The patch this antibody covers on 3-dehydroquinate dehydratase from Luteibacter is made mostly of loops, with a short helix running between them. One side is rich in acidic residues and glycines, while the other offers prolines, a methionine and stretches of exposed backbone.

The target sequence is: MSIMVITETAGSDADALALVTRARAAGQTLVWRVCDSVRAVTECVRSSRGEGAELVLLDMDVPEDGDAAGASLTDALGELPVPFIEIHDRDGEGSHPAMVTVVVPGDREAGVDMALSIALRYLAGHERMAA

The starting binder, an antibody Fv, is: VH: DVQLQESGPSLVKPSQTLSLTCSVTGDSIRGHRWSWIRKFPGNRLEYMGYVYLNFVKGYNPSLKSRISITRDTSKNQYYLDLNSVTTEDTATYYCANYLMRYWGQGTLVTVSA VL: DIVLTQSPATLSVTPGNSVSLSCRASQSVGIYLHWYQQKSHESPRLLIKYSSTLESGIPSRFRGRGRGTRFRLSINSVETEDFGMYFCQQIRRKIFTFGGGTKLEIK

Computed backbone of the complex, before any changes:
Amino acid sequence: MSIMVITETAGSDADALALVTRARAAGQTLVWRVCDSVRAVTECVRSSRGEGAELVLLDMDVPEDGDAAGASLTDALGELPVPFIEIHDRDGEGSHPAMVTVVVPGDREAGVDMALSIALRYLAGHERMAA
Amino acid sequence: DVQLQESGPSLVKPSQTLSLTCSVTGDSIRGHRWSWIRKFPGNRLEYMGYVYLNFVKGYNPSLKSRISITRDTSKNQYYLDLNSVTTEDTATYYCANYLMRYWGQGTLVTVSA
Amino acid sequence: DIVLTQSPATLSVTPGNSVSLSCRASQSVGIYLHWYQQKSHESPRLLIKYSSTLESGIPSRFRGRGRGTRFRLSINSVETEDFGMYFCQQIRRKIFTFGGGTKLEIK
């Protein structure tokens, strides 16, 4: 099974390796996508199920007023057939139907780490209940 | 391709629980988010809430915890339960997907003594 | 709570004429506003998403515009199948809310 991480920010190679290693130890492949635009994020979201993702970690800022690119992302997330966790620097009232929203002010890497822990626990529990 | 259809009683007595079923065809409900909306006499629409996972739901606070939206993926159905109804809950009830592109036909529920 | 106020409540028009319907929000919703049509004995039908994007299969005589708190739906050259109710809806906040509707009727 795989978890796709979609992020606007390249982290350090050491931090990414630690997360990949922890996911692999839990039986999950971590697929990492660094995107430089909201449009690129939307493309990754739309392709995630077809690329085998069972869950998406979305590490990006949420547009407040929106524009065409933000609207396209909102549309894609509303139709996404796998669960996703949003990771933000600050709390906000959005309309995205996330499984969980993680907010760690000033520390996006801690937010990604926490979201991965939630994702791994969910996927482990989901398999046990399905059995 | 996706089609939704409401079913349930058309008459409910005050203080009882209103229970409706939405049957979905053309796609599995498992990976998606599903809504209930109602239209009162006088053409006022109210978003009631949605369900996604057993633990991921969003309810309109105006329904004061009277509402429960649940699902059964094996039957490809999701459900509305509205407790302690009054005549003010008389409305046409719709199921719809989260983005409200696909709507059921609607079912009129009358709450009357 | 974001309140949406639609005006006019009723609009009588002769087919072939053009109309404009208004929706005003009590606080900014950005572009996160949709328009629906509901004919008698039918379910609502999505017309315009995100203020100005025409839903697939909707005729180009429908146009939406607006941002923030003021929105309009225009229908150029109204056809007989266009009569019915029109609702705006905000999706900026999860407690989605609808406007009170505008009834478009034949003059």

Binder residues carry H: for the heavy chain or L: for the light chain, and target residues have no prefix. Numbering runs sequentially along each chain rather than following an antibody scheme. Every structure and outcome here is a computed prediction, not a laboratory measurement.

At the outset, the heavy chain lies across Gly78 to Pro83 and reaches over to Pro97, Met99 and Tyr122. The light chain covers the loop from Glu64 to Asp67, the helix around Asp75, and Glu93 to His96. Each mutant is made from the running best and compared with it.

The binder bearing H:G31N + H:V56N is predicted to stick to the target better than the starting design. H:Asn31, like the glycine before it, only grazes the area around Pro81. H:Asn56 keeps the valine's packing on Met99 and adds a hydrogen bond to the Pro97 backbone, which a hydrocarbon side chain cannot make. Nearby, H:Arg33 gains a hydrogen bond to the Val82 backbone and H:Tyr50 settles on Pro97, though H:His32 leaves Pro81. The added backbone bonding may explain the gain, but neither replacement can be credited alone. Both are carried forward.

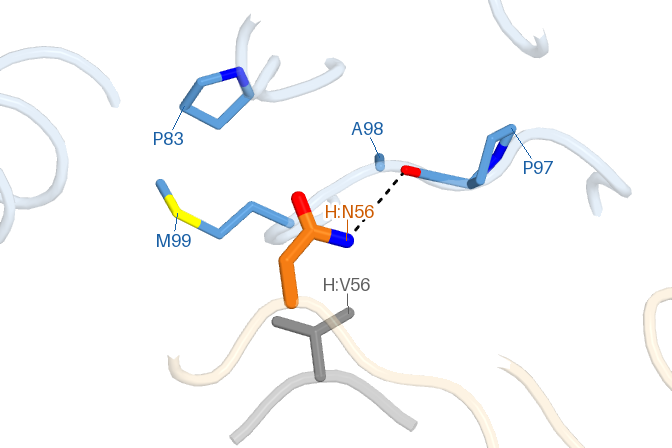
H:V56N beside Pro97, Ala98 and Met99, with the old side chain in gray, the new one in orange and target residues in blue. Dashes in these pictures mark polar contacts in a single prediction; the text counts only contacts that most of the models share.

With H:Y50H + L:S28G, the model has the antibody binding far more loosely than the running best, and no reliable docked arrangement emerges. H:Tyr50 had rested on Pro97, while L:Ser28 only skimmed Asp65. Aromatic rings stack well on proline, so a smaller, more polar histidine could be costly, but glycine might also loosen the light-chain loop. The pair is discarded.

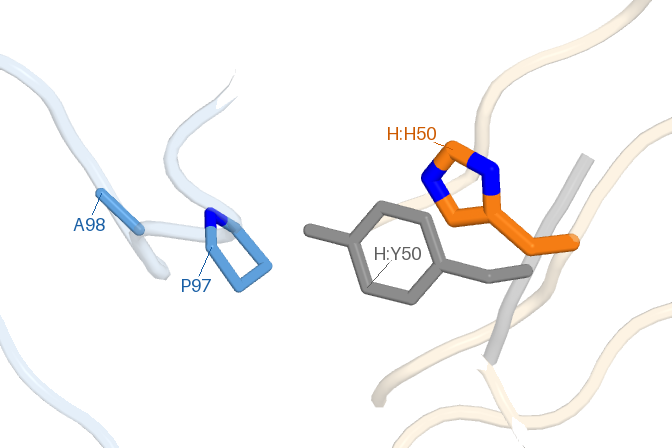
H:Y50H, shown with Pro97 and Ala98.

H:Y52V + L:I31Q weakens predicted binding. H:Tyr52 had packed on Val82 and Pro83 and hydrogen-bonded to the backbone of Pro81 and Val82, a stretch that the short valine hardly reaches. L:Gln31 keeps the isoleucine's contact with Gly66 but lets go of Asp67, and both chains lose contacts with Ser95. Either replacement could be responsible, and neither is kept.

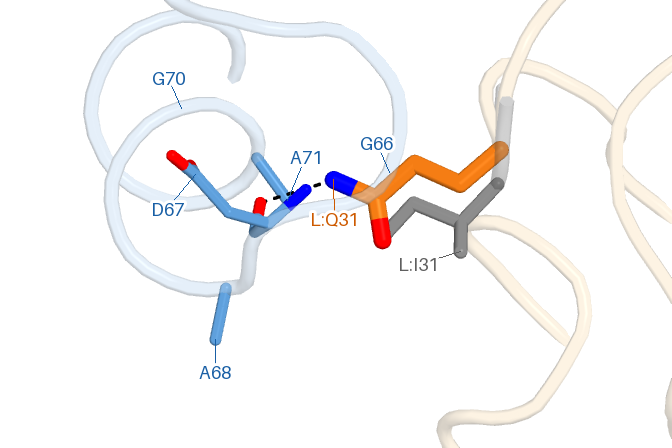
L:I31Q next to Gly66, Asp67 and Ala71.

The computed effect of L:Y50Q is strongly unfavorable, leaving the model unable to place the binder with confidence. L:Tyr50 lies against Ala71, Thr74 and Asp75 on the helix and hydrogen-bonds to Asp75. Glutamine can form hydrogen bonds too, so the missing ingredient is probably the broad, rigid ring that positions the polar group. The tyrosine stays.

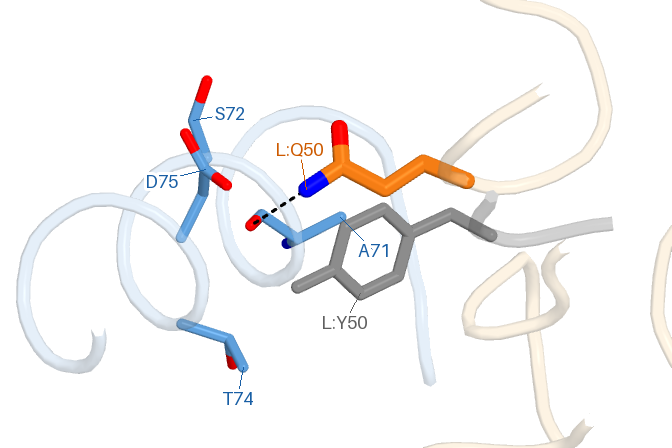
L:Y50Q facing Ala71, Thr74 and Asp75.

As a result of L:Y32I, expected affinity decreases. L:Tyr32 packs on Gly66, and isoleucine keeps that contact while also touching Ala71. The surroundings shift, however: L:Lys49 loses its salt bridge to Asp75, and H:Tyr98 its hydrogen bond to the Ser95 backbone. Glycine leaves the backbone open to a flat ring, and a branched side chain may sit there less comfortably. The running best stands.

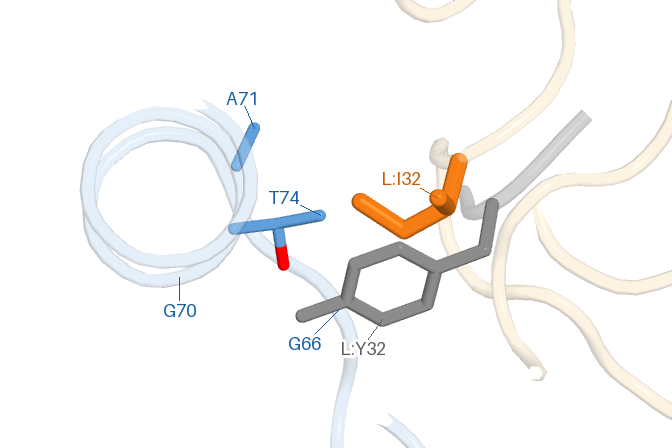
L:Y32I near Gly66, Gly70, Ala71 and Thr74.

The binder bearing L:Y50F + L:R92Q is modelled as sticking far worse than the running best, with no dependable binding geometry. Phenylalanine retains the ring but lacks the hydroxyl that can bond to Asp75. Glutamine replaces an arginine that had bonded to the Glu93 backbone, removing a positive charge near an acidic loop. The hydroxyl may matter, but this double mutant cannot establish that, and it is set aside.

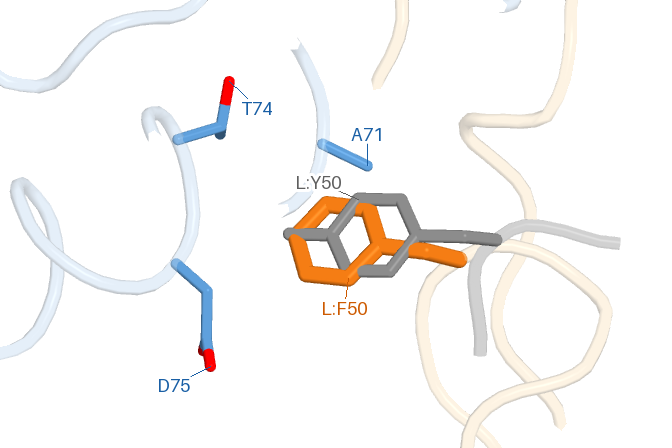
L:Y50F alongside Ala71, Thr74 and Asp75.

H:N54P yields a binder predicted to hold the target more tightly. Neither the asparagine nor the proline makes a lasting contact with the target, so contacts do not explain the gain. Proline restricts the backbone and may steady CDR-H2, the loop that presents H:Tyr52, H:Leu53 and H:Asn56. This mutant becomes the running best.

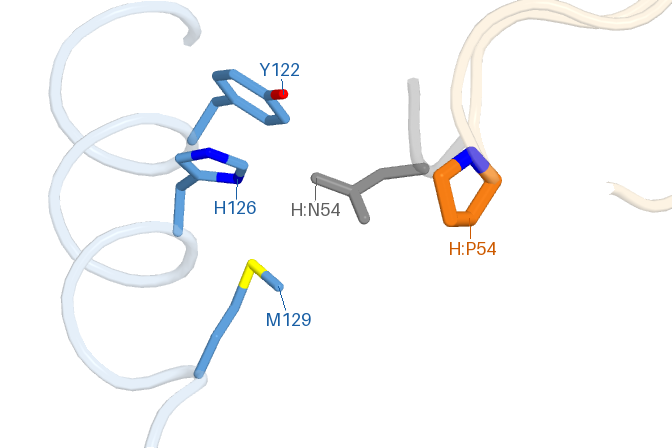
H:N54P, with Tyr122, His126 and Met129 of the target.

L:S51A leaves predicted binding about the same. Although it sits next to L:Tyr50, this position has no consistent contact with the target as either serine or alanine. Elsewhere, a hydrogen bond from L:Lys94 to the His96 backbone disappears at no evident cost. With nothing gained, the serine is retained.

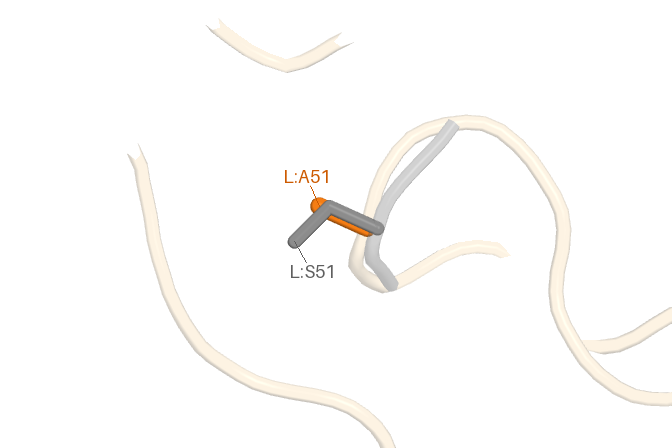
L:S51A, with no target residue close enough to be drawn.

For H:Y52F, the modelled effect on binding is favorable. Removing the hydroxyl gives up the hydrogen bonds to the Pro81 and Val82 backbone, but the ring now packs on Pro81 as well as Val82 and Pro83. These side chains form a nonpolar ledge, where a snug hydrophobic fit seems to be worth more than the lost bonds. H:Phe52 joins the running best.

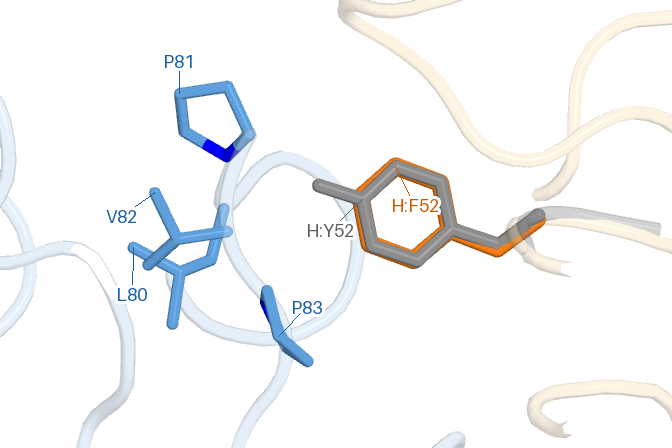
H:Y52F against Leu80, Pro81, Val82 and Pro83.

With H:R33I + L:G30K, computed affinity falls sharply. H:Arg33 had hydrogen-bonded to the backbone of Leu80, Val82 and Pro97, linking two target loops, whereas isoleucine keeps only the packing on Pro97. L:Lys30 engages more than the glycine did, bonding to the Glu64 backbone and packing on Asp65 and Gly66, but L:Ile31 and L:Arg67 lose their own hydrogen bonds to that loop. Losing the arginine is a likely cause, although it is not tested alone. Both replacements are dropped.

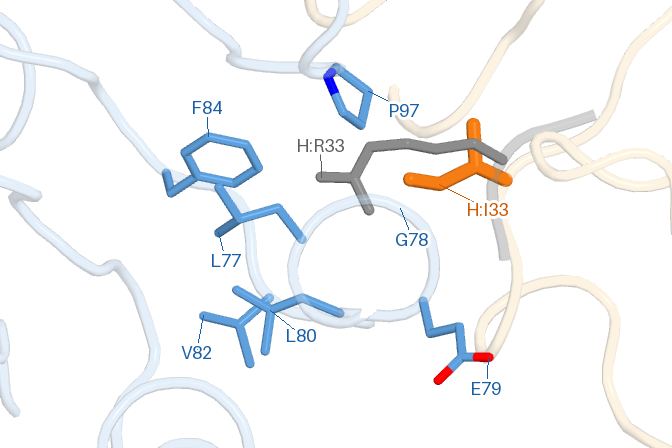
H:R33I among Leu80, Val82, Phe84 and Pro97.

The binder bearing L:Y50V is expected to stick far worse than the running best. Here the tyrosine hydrogen-bonds to the Ala71 backbone as well as to Asp75, in addition to lying along the helix. Valine touches only Ala71, apparently too short to cover Thr74 and Asp75, and it has no polar group to offer. New contacts with Ser95 and Glu93 do not make up the difference, so the tyrosine remains.

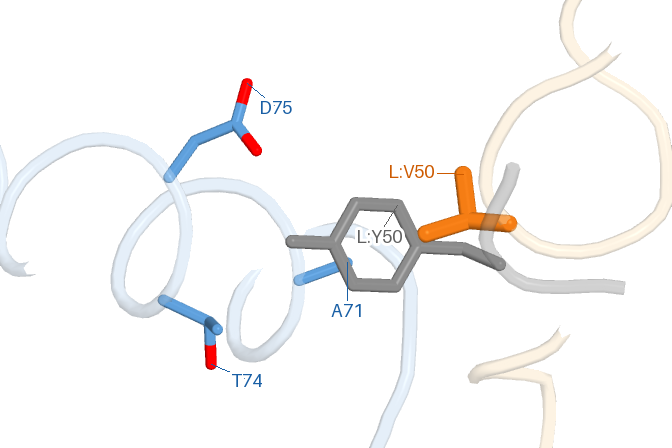
L:Y50V opposite Ala71, Thr74 and Asp75.

H:F52L + H:L53R gives looser binding in the prediction. H:Leu52 holds on to Val82 and Pro83 but loses the ring's contact with Pro81. H:Arg53 bonds to the Pro81 backbone, giving up the leucine's packing on Pro83 and Tyr122. H:Arg33 and H:Asn56 also lose their hydrogen bonds to Pro97. Together the replacements seem to thin the hydrophobic cover on this ledge, and they are not adopted.

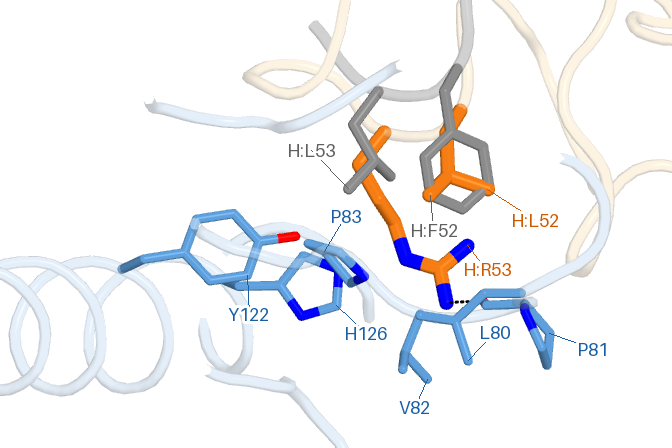
H:F52L + H:L53R, shown with Pro81, Val82, Pro83 and Tyr122.

L:Y32V weakens modelled binding. The tyrosine's packing on Gly66 disappears, leaving valine with just a glancing approach to Asp65. Isoleucine reached Gly66 and still fell short, so the two results suggest that the ring's shape matters as well as its reach. L:Tyr32 is kept.

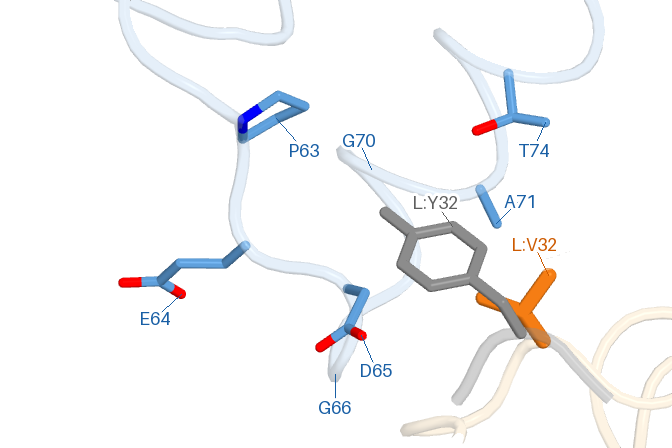
L:Y32V near Asp65, Gly66 and Ala71.

The predicted effect of L:Y50I is strongly unfavorable. Like valine, isoleucine packs only on Ala71 and forfeits the tyrosine's hydrogen bonds and its contact with Thr74 and Asp75. Hydrogen bonds from L:Ile31 to Asp65, L:Arg67 to Gly66 and H:Asn31 to Arg49 go as well. Neither a polar amide nor a branched hydrocarbon substitutes here, which suggests that the helix needs a large, flat side chain with a polar tip. The running best is unchanged.

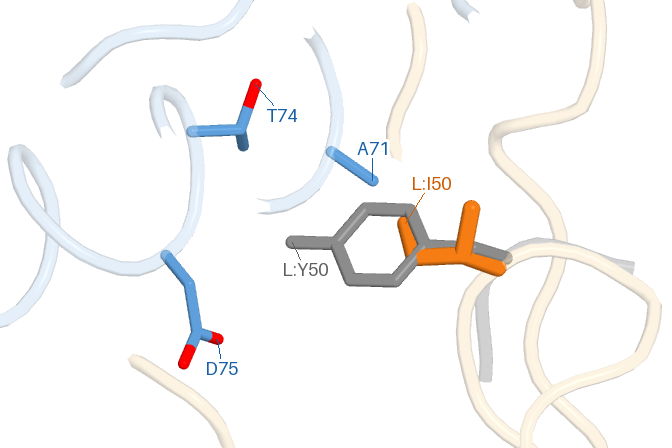
L:Y50I beside Ala71, Thr74 and Asp75.

The best design overall carries H:G31N + H:Y52F + H:N54P + H:V56N, with the light chain untouched. It is predicted to bind far better than the starting design, through a confidently modelled interface.

Its sequence is: VH: DVQLQESGPSLVKPSQTLSLTCSVTGDSIRNHRWSWIRKFPGNRLEYMGYVFLPFNKGYNPSLKSRISITRDTSKNQYYLDLNSVTTEDTATYYCANYLMRYWGQGTLVTVSA VL: DIVLTQSPATLSVTPGNSVSLSCRASQSVGIYLHWYQQKSHESPRLLIKYSSTLESGIPSRFRGRGRGTRFRLSINSVETEDFGMYFCQQIRRKIFTFGGGTKLEIK

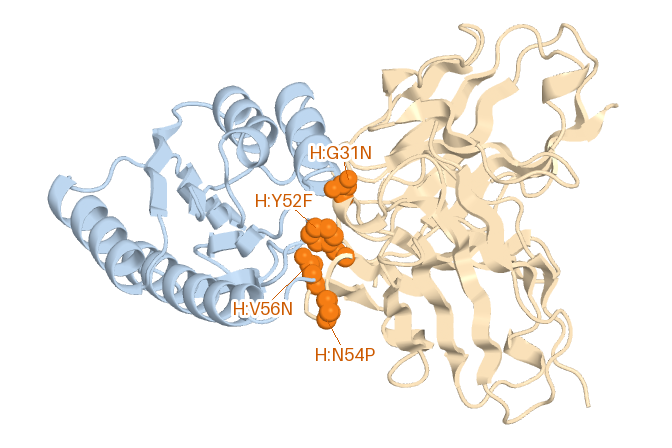
The final complex, with the target in pale blue, the binder in pale orange and the side chains that differ from the start as orange spheres.

For this target, the predictions most clearly favor tyrosine at L:50, lying along Ala71, Thr74 and Asp75, with L:Lys49 alongside to pair with Asp75. They also favor tyrosine at L:32 over Gly66, phenylalanine at H:52 on the ledge from Pro81 to Pro83, and proline at H:54, which may stiffen its loop.

With less certainty, since these positions changed only in pairs, they favor arginine at H:33 and asparagine at H:56 to bond to exposed backbone, and asparagine at H:31 to reach Arg49. The same caution applies to tyrosine at H:50 on Pro97, leucine at H:53 against Pro83 and Tyr122, and isoleucine at L:31 on the acidic loop. Above all, the predictions argue against trading the interface's aromatic rings for smaller side chains, even when a new contact appears in return.